The binder covers a largely helical surface of a DUF465 domain-containing protein from Alphaproteobacteria. That surface takes in the target's N-terminal loop, an arginine-rich helix after it, and a later helix that mixes polar and hydrophobic side chains.

Target sequence: MPHRRISHQSLISRIATLRRRHAKIDARIDDEQRRPMPDIARLKRLKQERLGLKDAIAITRAIADRHNPDSARTG

Starting design, a 79-residue minibinder: SSAIEAPLPVLEQFFREMLEEYGMTEAERIGLGQMILDKAAARARSPEDERELAALARRLAELGNVPVEHFAPFLPGEQ

A model of the two together, with the target as the first chain:
């Protein structure tokens, strides 16, 4: 796979990918919680994965903001 | 502790994916690793969490091919 430079647009695209993965994990958590006997260990692992994705999104957004062409303006 | 919310494998994989996708400078690799470790450290609550955090720091230094001393706040110091 070719490498690309870090840029605002490429990081926005990566945020979208991370958000899709986060939503899939949300759905899996919801499905497990609706089972008659939810698996507690599975829920813990899914919730940890969701938390990691939330952190990854926050980090990617912070980096994207630093490469934002509008960063020279206030507001 | 059994209640720890330590998403460390996901954060390590995130770092790996960023390295594979982008041509990052050494400074960028260091900064990303520090941001990851800051997020993980905010949730560390036990000696086990601190050991896992240190392991992550060493792993990120290895993966990013950066000097581990840039992650010194997350490593066990001279005690």
């Amino acid at each position: 796979m070719p490498h690309r430079r870090i840029s605002h647009q490429s990081l926005i695209s990566r945020i979208a990918t991370l958000r899709r993965r986060h939503a899939k994990i949300d759905a899996r958590i919801d499905d497990e919680q609706r089972r008659p006997m939810p698996d507690i260990a599975r829920l813990k692992r899914l919730k940890q994965e969701r938390l990691g994705l939330k952190d990854a999104i926050a980090i990617t957004r912070a980096i994207a903001d630093r490469h934002n062409p509008d960063s020279a303006r206030t507001g | 502790s059994s209640a720890i919310e330590a998403p460390l494998p996901v954060l390590e994989q995130f770092f790996r994916e960023m390295l594979e996708e982008y041509g990052m400078t050494e400074a960028e690799r260091i900064g990303l690793g520090q941001m990851i470790l800051d997020k993980a450290a905010a949730r560390a609550r036990s000696p086990e969490d601190e050991r896992e955090l240190a392991a992550l720091a060493r792993r990120l230094a290895e993966l990013g091919n950066v000097p581990v001393e840039h992650f010194a706040p997350f490593l066990p110091g001279e005690q």

Every structure and outcome here is computed, and none is measured. Each step makes one or more swaps in the parent sequence, the best binder so far, and is compared with it.

## Step 1: Lys39 to Tyr

Lys39, in the binder's second helix, lies against target Asp55 and Ile59. The binder with tyrosine here is predicted to match the parent sequence, which stays. The ring keeps these neighbors and adds target Ala58, so it probably substitutes for lysine's hydrocarbon stem.

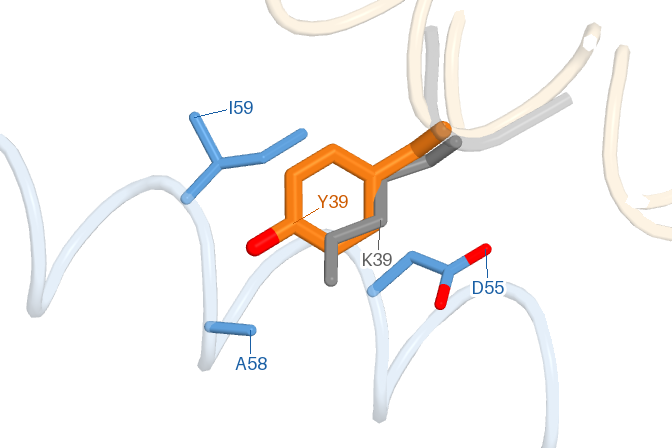
Lys39 to Tyr beside target Asp55, Ala58 and Ile59, with the old side chain gray, the new one orange and target residues blue. Only one of the repeated predictions is pictured each time, with dashes for its possible hydrogen bonds; the discussion ignores those that don't recur across predictions.

## Step 2: Met35 to Asp

Met35, also in the second helix, rests on target Ile59 and Ile63. For predicted binding, the swap is inconsequential. Aspartate gives up Ile63 but forms a salt bridge with target Arg66, and the two changes may cancel.

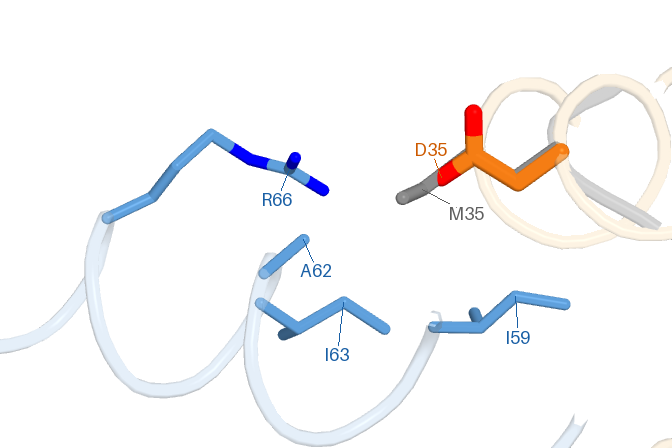
Met35 to Asp near target Ile59, Ile63 and Arg66.

## Step 3: Tyr22 to Asp

Tyr22, in the loop after the binder's first helix, nestles among target Arg4, Arg5, Ile6, Ser10 and Leu11 and hydrogen-bonds to Ser10. In the model, the swap appears to compromise binding. Aspartate retains only a hydrogen bond to Ser10, and binder Glu21 and Gly23 lose their backbone bonds to Arg4. The ring likely both fills this site and positions the loop.

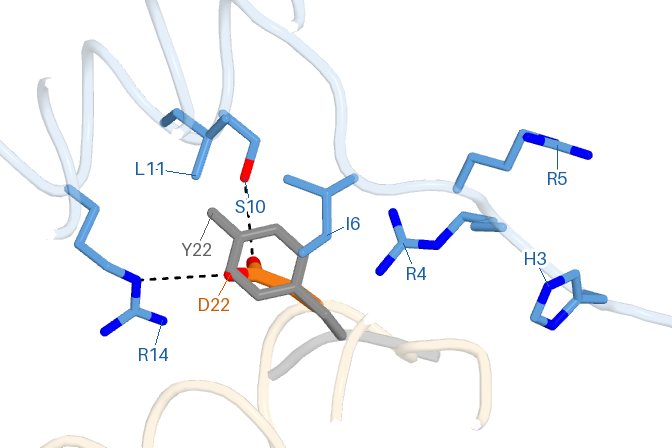
Tyr22 to Asp among target Arg4, Arg5, Ile6, Ser10 and Leu11.

## Step 4: Ser2 to Trp, Leu19 to Ala, Tyr22 to Ile

Binder Ser2 has no lasting contact, Leu19 grazes target His3, and Tyr22 sits by the target's N-terminal loop. The predicted effect on binding is negative. Trp2 only brushes target Gln48, Ala19 loses contact, and Ile22 reaches just target Ile6 and Ser10. Binder Glu28 picks up Ile6, but the backbone bonds to target Arg4 vanish again, making position 22 the likeliest cause.

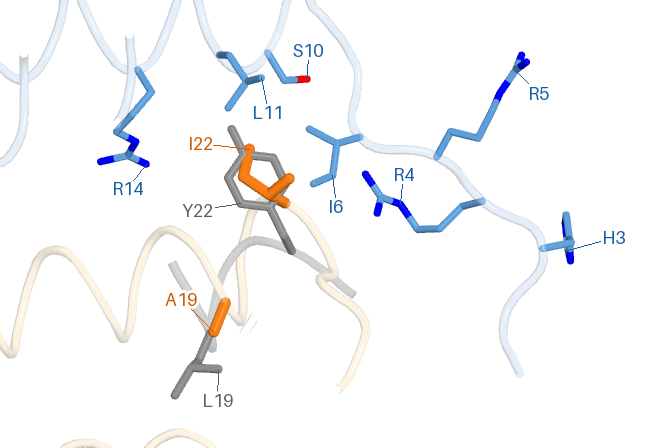
Tyr22 to Ile and Leu19 to Ala near target His3, Arg4, Ile6 and Ser10.

## Step 5: Glu17 to Gln, Leu19 to Glu, Lys39 to Arg

Glu17, in the binder's first helix, forms salt bridges with target Arg14 and Arg21. Leu19 skims target His3, and Lys39 meets target Asp55 and Ile59. This binder is predicted to underperform the parent sequence. Arg39 gains a salt bridge to Asp55, but Glu19 makes no stable contact and neutral Gln17 hardly reaches the arginines. Losing the charge at position 17 plausibly outweighs the gain.

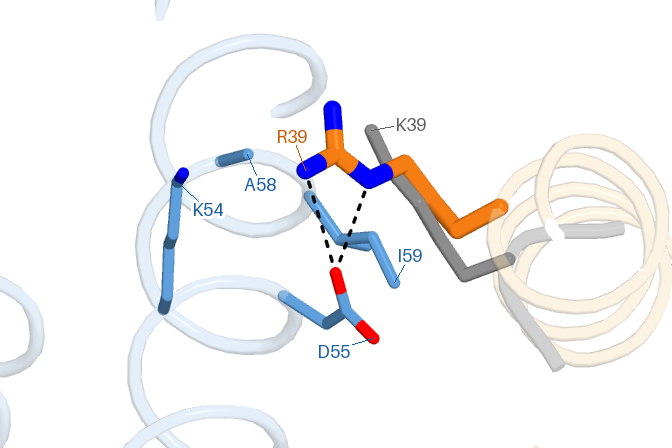
Lys39 to Arg beside target Asp55, Ala58 and Ile59.

## Step 6: Gly23 to Glu, Leu56 to Phe, Pro76 to Lys

Binder Gly23 makes a backbone hydrogen bond with target Arg4, while Leu56 and Pro76, in the third and fourth helices, have no regular target contact. For predicted binding, the combination is beneficial, and it becomes the parent sequence. Glu23 keeps the Arg4 bond and adds a backbone bond to target Arg5. Its negative charge may also suit this basic loop. Phe56 and Lys76 stay off the interface but could affect the fold, so no swap earns sole credit.

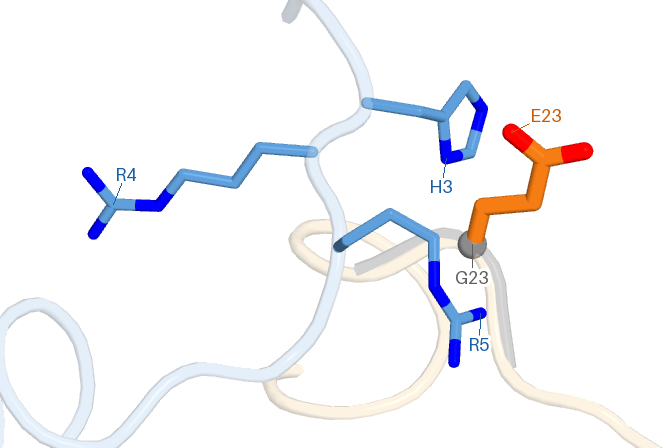
Gly23 to Glu beside target His3, Arg4 and Arg5.

## Step 7: Glu17 to Leu, Glu23 to Phe, Ile36 to Ser

Binder Glu17 pairs with target Arg14 and Arg21, Glu23 bonds to target Arg4 and Arg5, and Ile36 leans on target Ile59. In the model, these swaps appear to weaken binding. Leu17 cannot form salt bridges, Phe23 trades the Arg5 hydrogen bond for packing, and little Ser36 scarcely reaches Ile59. Any of these losses could contribute.

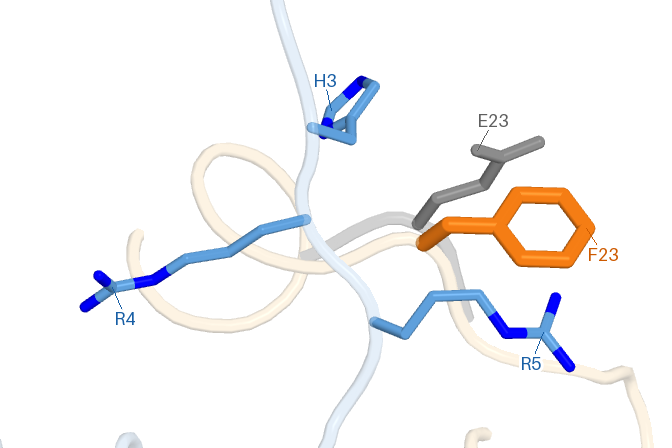
Glu23 to Phe beside target His3, Arg4 and Arg5.

## Step 8: Glu21 to Asp, Glu23 to Tyr, Arg43 to Ala

Binder Glu21 forms salt bridges with target Arg4 and Arg14, and Glu23 bonds to Arg4 and Arg5. Arg43, in the second helix, touches target Leu51 and pairs with target Asp55. The computed effect on binding is neutral. Asp21 keeps the Arg14 bridge, both loop-facing positions keep their backbone bonds, and Ala43 loses contact. Those backbone bonds may matter more than the charges given up.

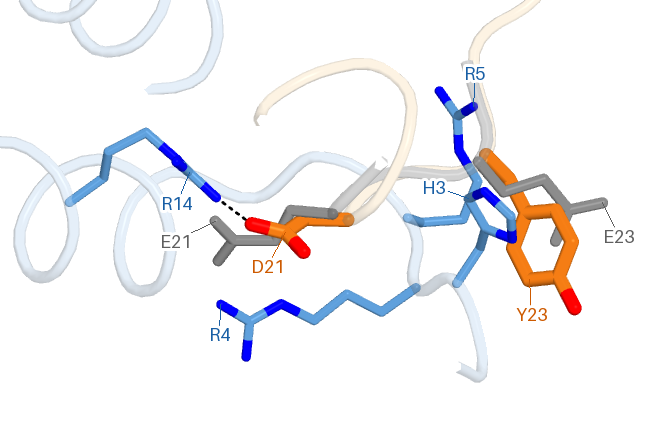
Glu21 to Asp and Glu23 to Tyr near target Arg4, Arg5 and Arg14.

## Step 9: Pro7 to Tyr, Val10 to His, Glu17 to Gln

In the binder's first helix, Pro7 touches target Gln48, Leu51 and Gly52, Val10 touches target Glu49 and Gly52, and Glu17 pairs with target Arg14 and Arg21. The new binder is predicted to equal the parent sequence. Tyr7 adds hydrogen bonds to Gln48 and target Asp55. However, His10 loses Gly52, and Gln17 has only a hydrogen bond to Arg14. Gains and losses may balance.

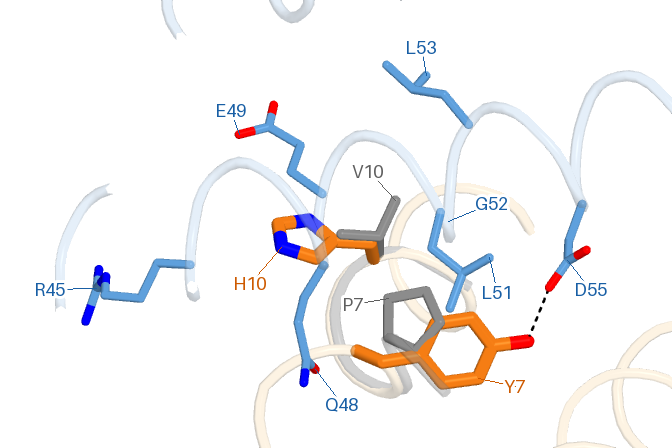
Pro7 to Tyr and Val10 to His along target Gln48, Glu49, Gly52 and Asp55.

## Step 10: Phe14 to Trp, Glu21 to Ser, Lys39 to Ile

Binder Phe14 sits against target Ala56 and Ile59, Glu21 engages target Arg4 and Arg14, and Lys39 meets target Asp55 and Ile59. For predicted binding, the combination is very harmful. The binder adopts a different pose, with Trp14 against Arg14, Ser21 grazing target Arg5 and Ile6, and Ile39 out of contact. Tryptophan may be too bulky for the original site, though the swaps cannot be separated.

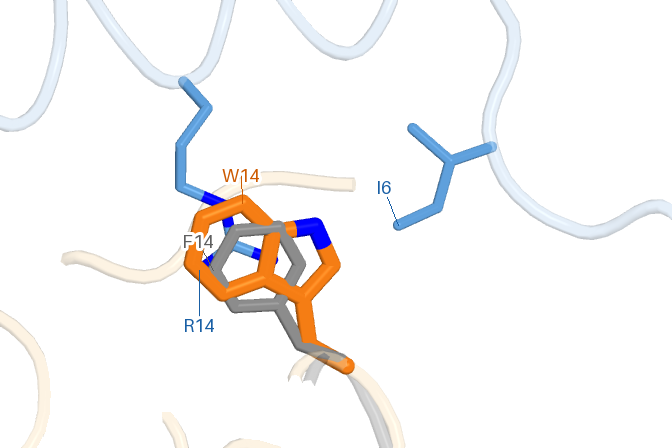
Phe14 to Trp near target Ile6 and Arg14, with the old binder laid onto the new pose.

## Step 11: Glu5 to Lys

Glu5, in the binder's N-terminal loop, lightly touches target Gln48 and Leu51. In the model, reversing its charge appears to be neutral. Lys5 has no persistent contact, suggesting there was little to lose.

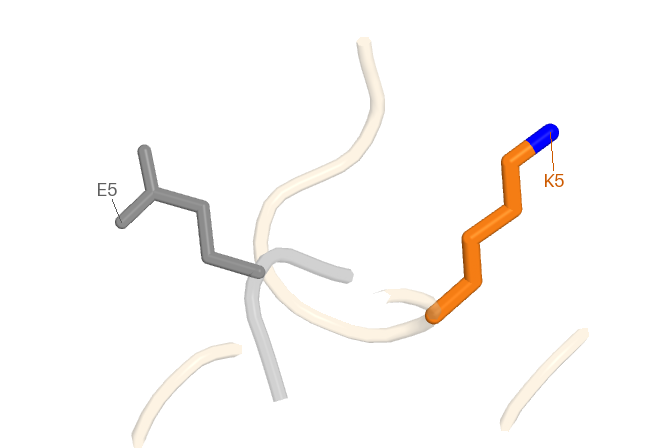
Glu5 to Lys, with the old binder laid onto the new pose and no target residue close enough to draw.

## Step 12: Met18 to Gln, Tyr22 to Met, Met24 to Gln

Binder Met18 lies against target Arg14, Tyr22 occupies the site around target Ser10, and Met24 touches target Ile6. The predicted effect on binding is negative. Both glutamines keep their partners, and Gln18 adds a hydrogen bond. Met22 reaches target Ile6, Leu11 and Arg14 but abandons Ser10, while binder Glu21 loses its backbone bond to target Arg4. Again, removing the tyrosine is the probable cause.

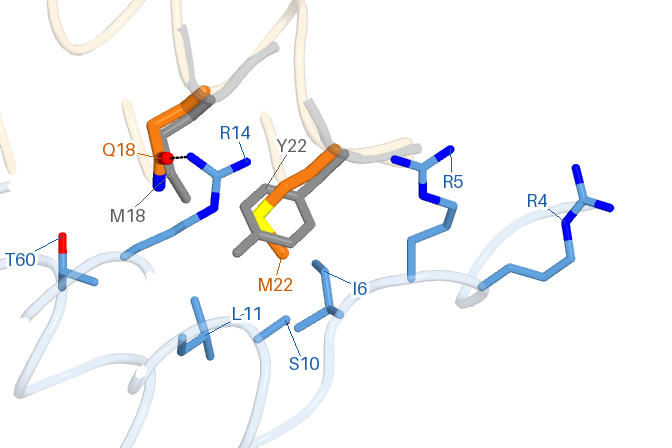
Tyr22 to Met and Met18 to Gln near target Ile6, Ser10, Leu11 and Arg14.

## Step 13: Glu5 to Gln

Binder Glu5 makes only glancing contact with target Gln48 and Leu51. With glutamine, the binder is predicted to match the parent sequence. Gln5 has no lasting contact, and binder Pro7 slips off Leu51 without evident cost. The side chain at position 5 seems unimportant.

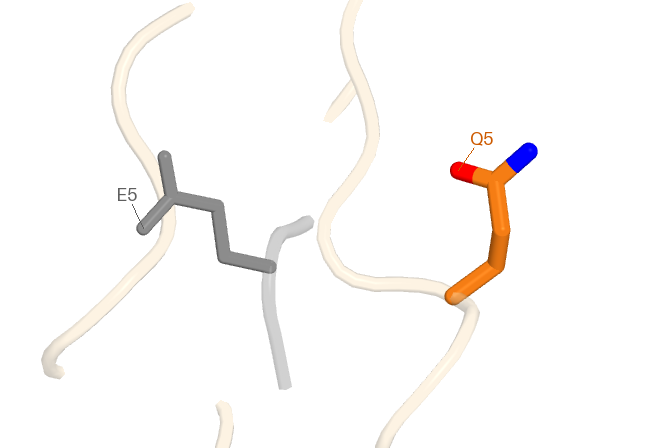
Glu5 to Gln, with the old binder laid onto the new pose and no target residue within drawing range.

## Step 14: Glu20 to Lys

Glu20, late in the binder's first helix, makes a backbone hydrogen bond to target His3. For predicted binding, the swap is inconsequential. Lys20 keeps the bond, presumably because it does not depend on side-chain charge.

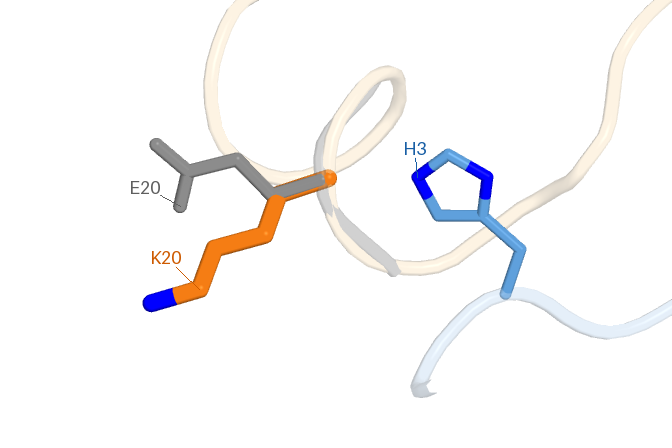
Glu20 to Lys beside target His3.

## Step 15: Pro7 to Tyr

Binder Pro7 rests on target Gln48, Leu51 and Gly52. In the model, this swap alone appears to boost binding, and the variant becomes the parent sequence. Tyr7 keeps those neighbors and extends to target Asp55, hydrogen-bonding to it. Binder Ser2 and Glu5 gain backbone bonds to Gln48, and Ala6 meets target Arg45.

Glycine has no side chain, so target Gly52 likely leaves room for the ring. In step 9, His10, Gln17 or both probably masked this benefit.

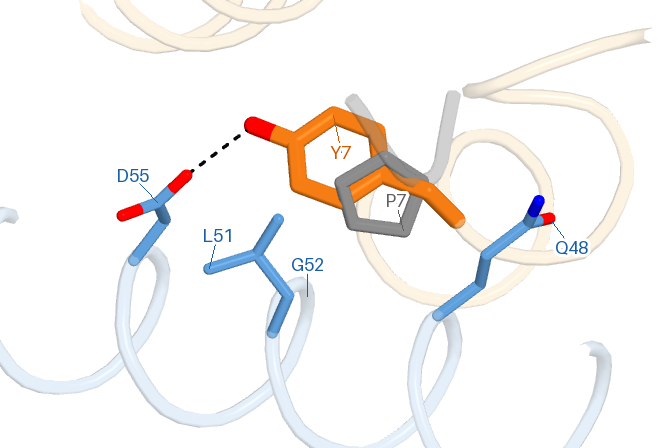
Pro7 to Tyr against target Gln48, Leu51, Gly52 and Asp55.

## Step 16: Glu21 to Lys, Glu28 to Val, Ile36 to Val

Binder Glu21 pairs with target Arg4 and Arg14, Glu28 brushes target Arg5 and Ile6, and Ile36 touches target Ile59. The computed effect on binding is neutral. Lys21 loses the salt bridges but keeps the backbone bond to Arg4 and lies along Arg14, which binder Met18 no longer touches. Val28 grazes Ile6, Val36 retains Ile59, and binder Ser1 gains a hydrogen bond to target Lys44. A negative charge at position 21 therefore seems dispensable.

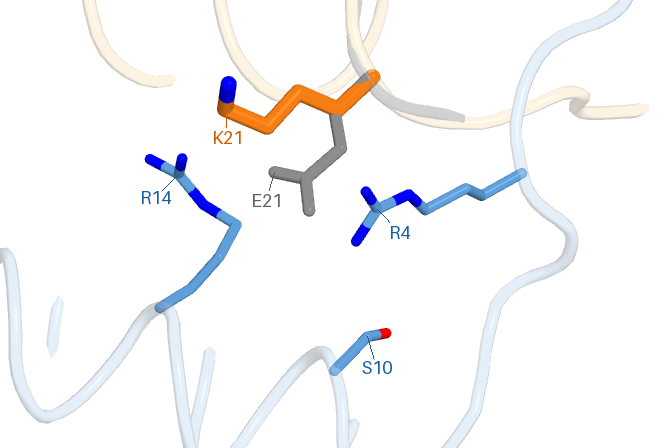
Glu21 to Lys near target Arg4, Ser10 and Arg14.

## The resulting design

The best design comes from step 15 and carries Pro7 to Tyr, Gly23 to Glu, Leu56 to Phe and Pro76 to Lys. It is predicted to bind far better than the start, with a confidently modelled interface.

Final sequence: SSAIEAYLPVLEQFFREMLEEYEMTEAERIGLGQMILDKAAARARSPEDERELAAFARRLAELGNVPVEHFAPFLKGEQ

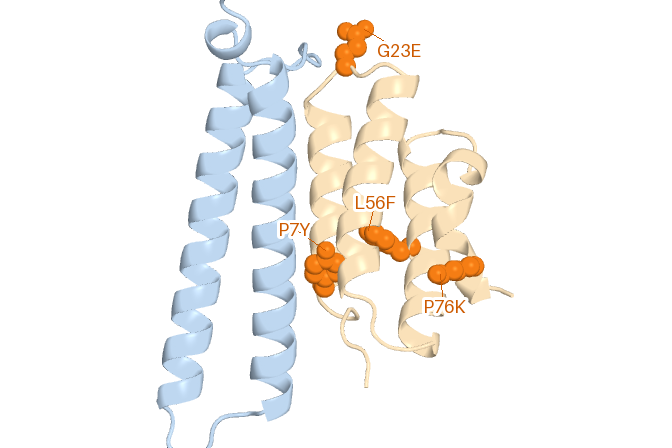
The whole final complex, with the target pale blue, the binder pale orange and side chains that differ from the start as orange spheres.

## What this target wants

The predictions favor a tyrosine at each end of the binder's first helix. Tyr7 covers target Gly52 and hydrogen-bonds to target Asp55. Tyr22 fills the site around target Ile6, Ser10 and Leu11 and seems to support the backbone pairing with target Arg4. Between them, the models favor an acidic residue at binder position 17, facing target Arg14 and Arg21, though this is never tested alone.

Binder Val10 and Phe14 supply hydrophobic contact along the target's later helix, where isoleucine or valine at binder position 36 also meets target Ile59. Binder positions 5, 20, 35 and 39 tolerate the single swaps tried, and 21, 23 and 43 can change in some combinations.

Above all, the predictions argue against replacing Tyr22 with a smaller or nonaromatic residue. On evidence from combined swaps only, they also discourage neutralizing Glu17, enlarging Phe14 and shrinking Ile36 to serine.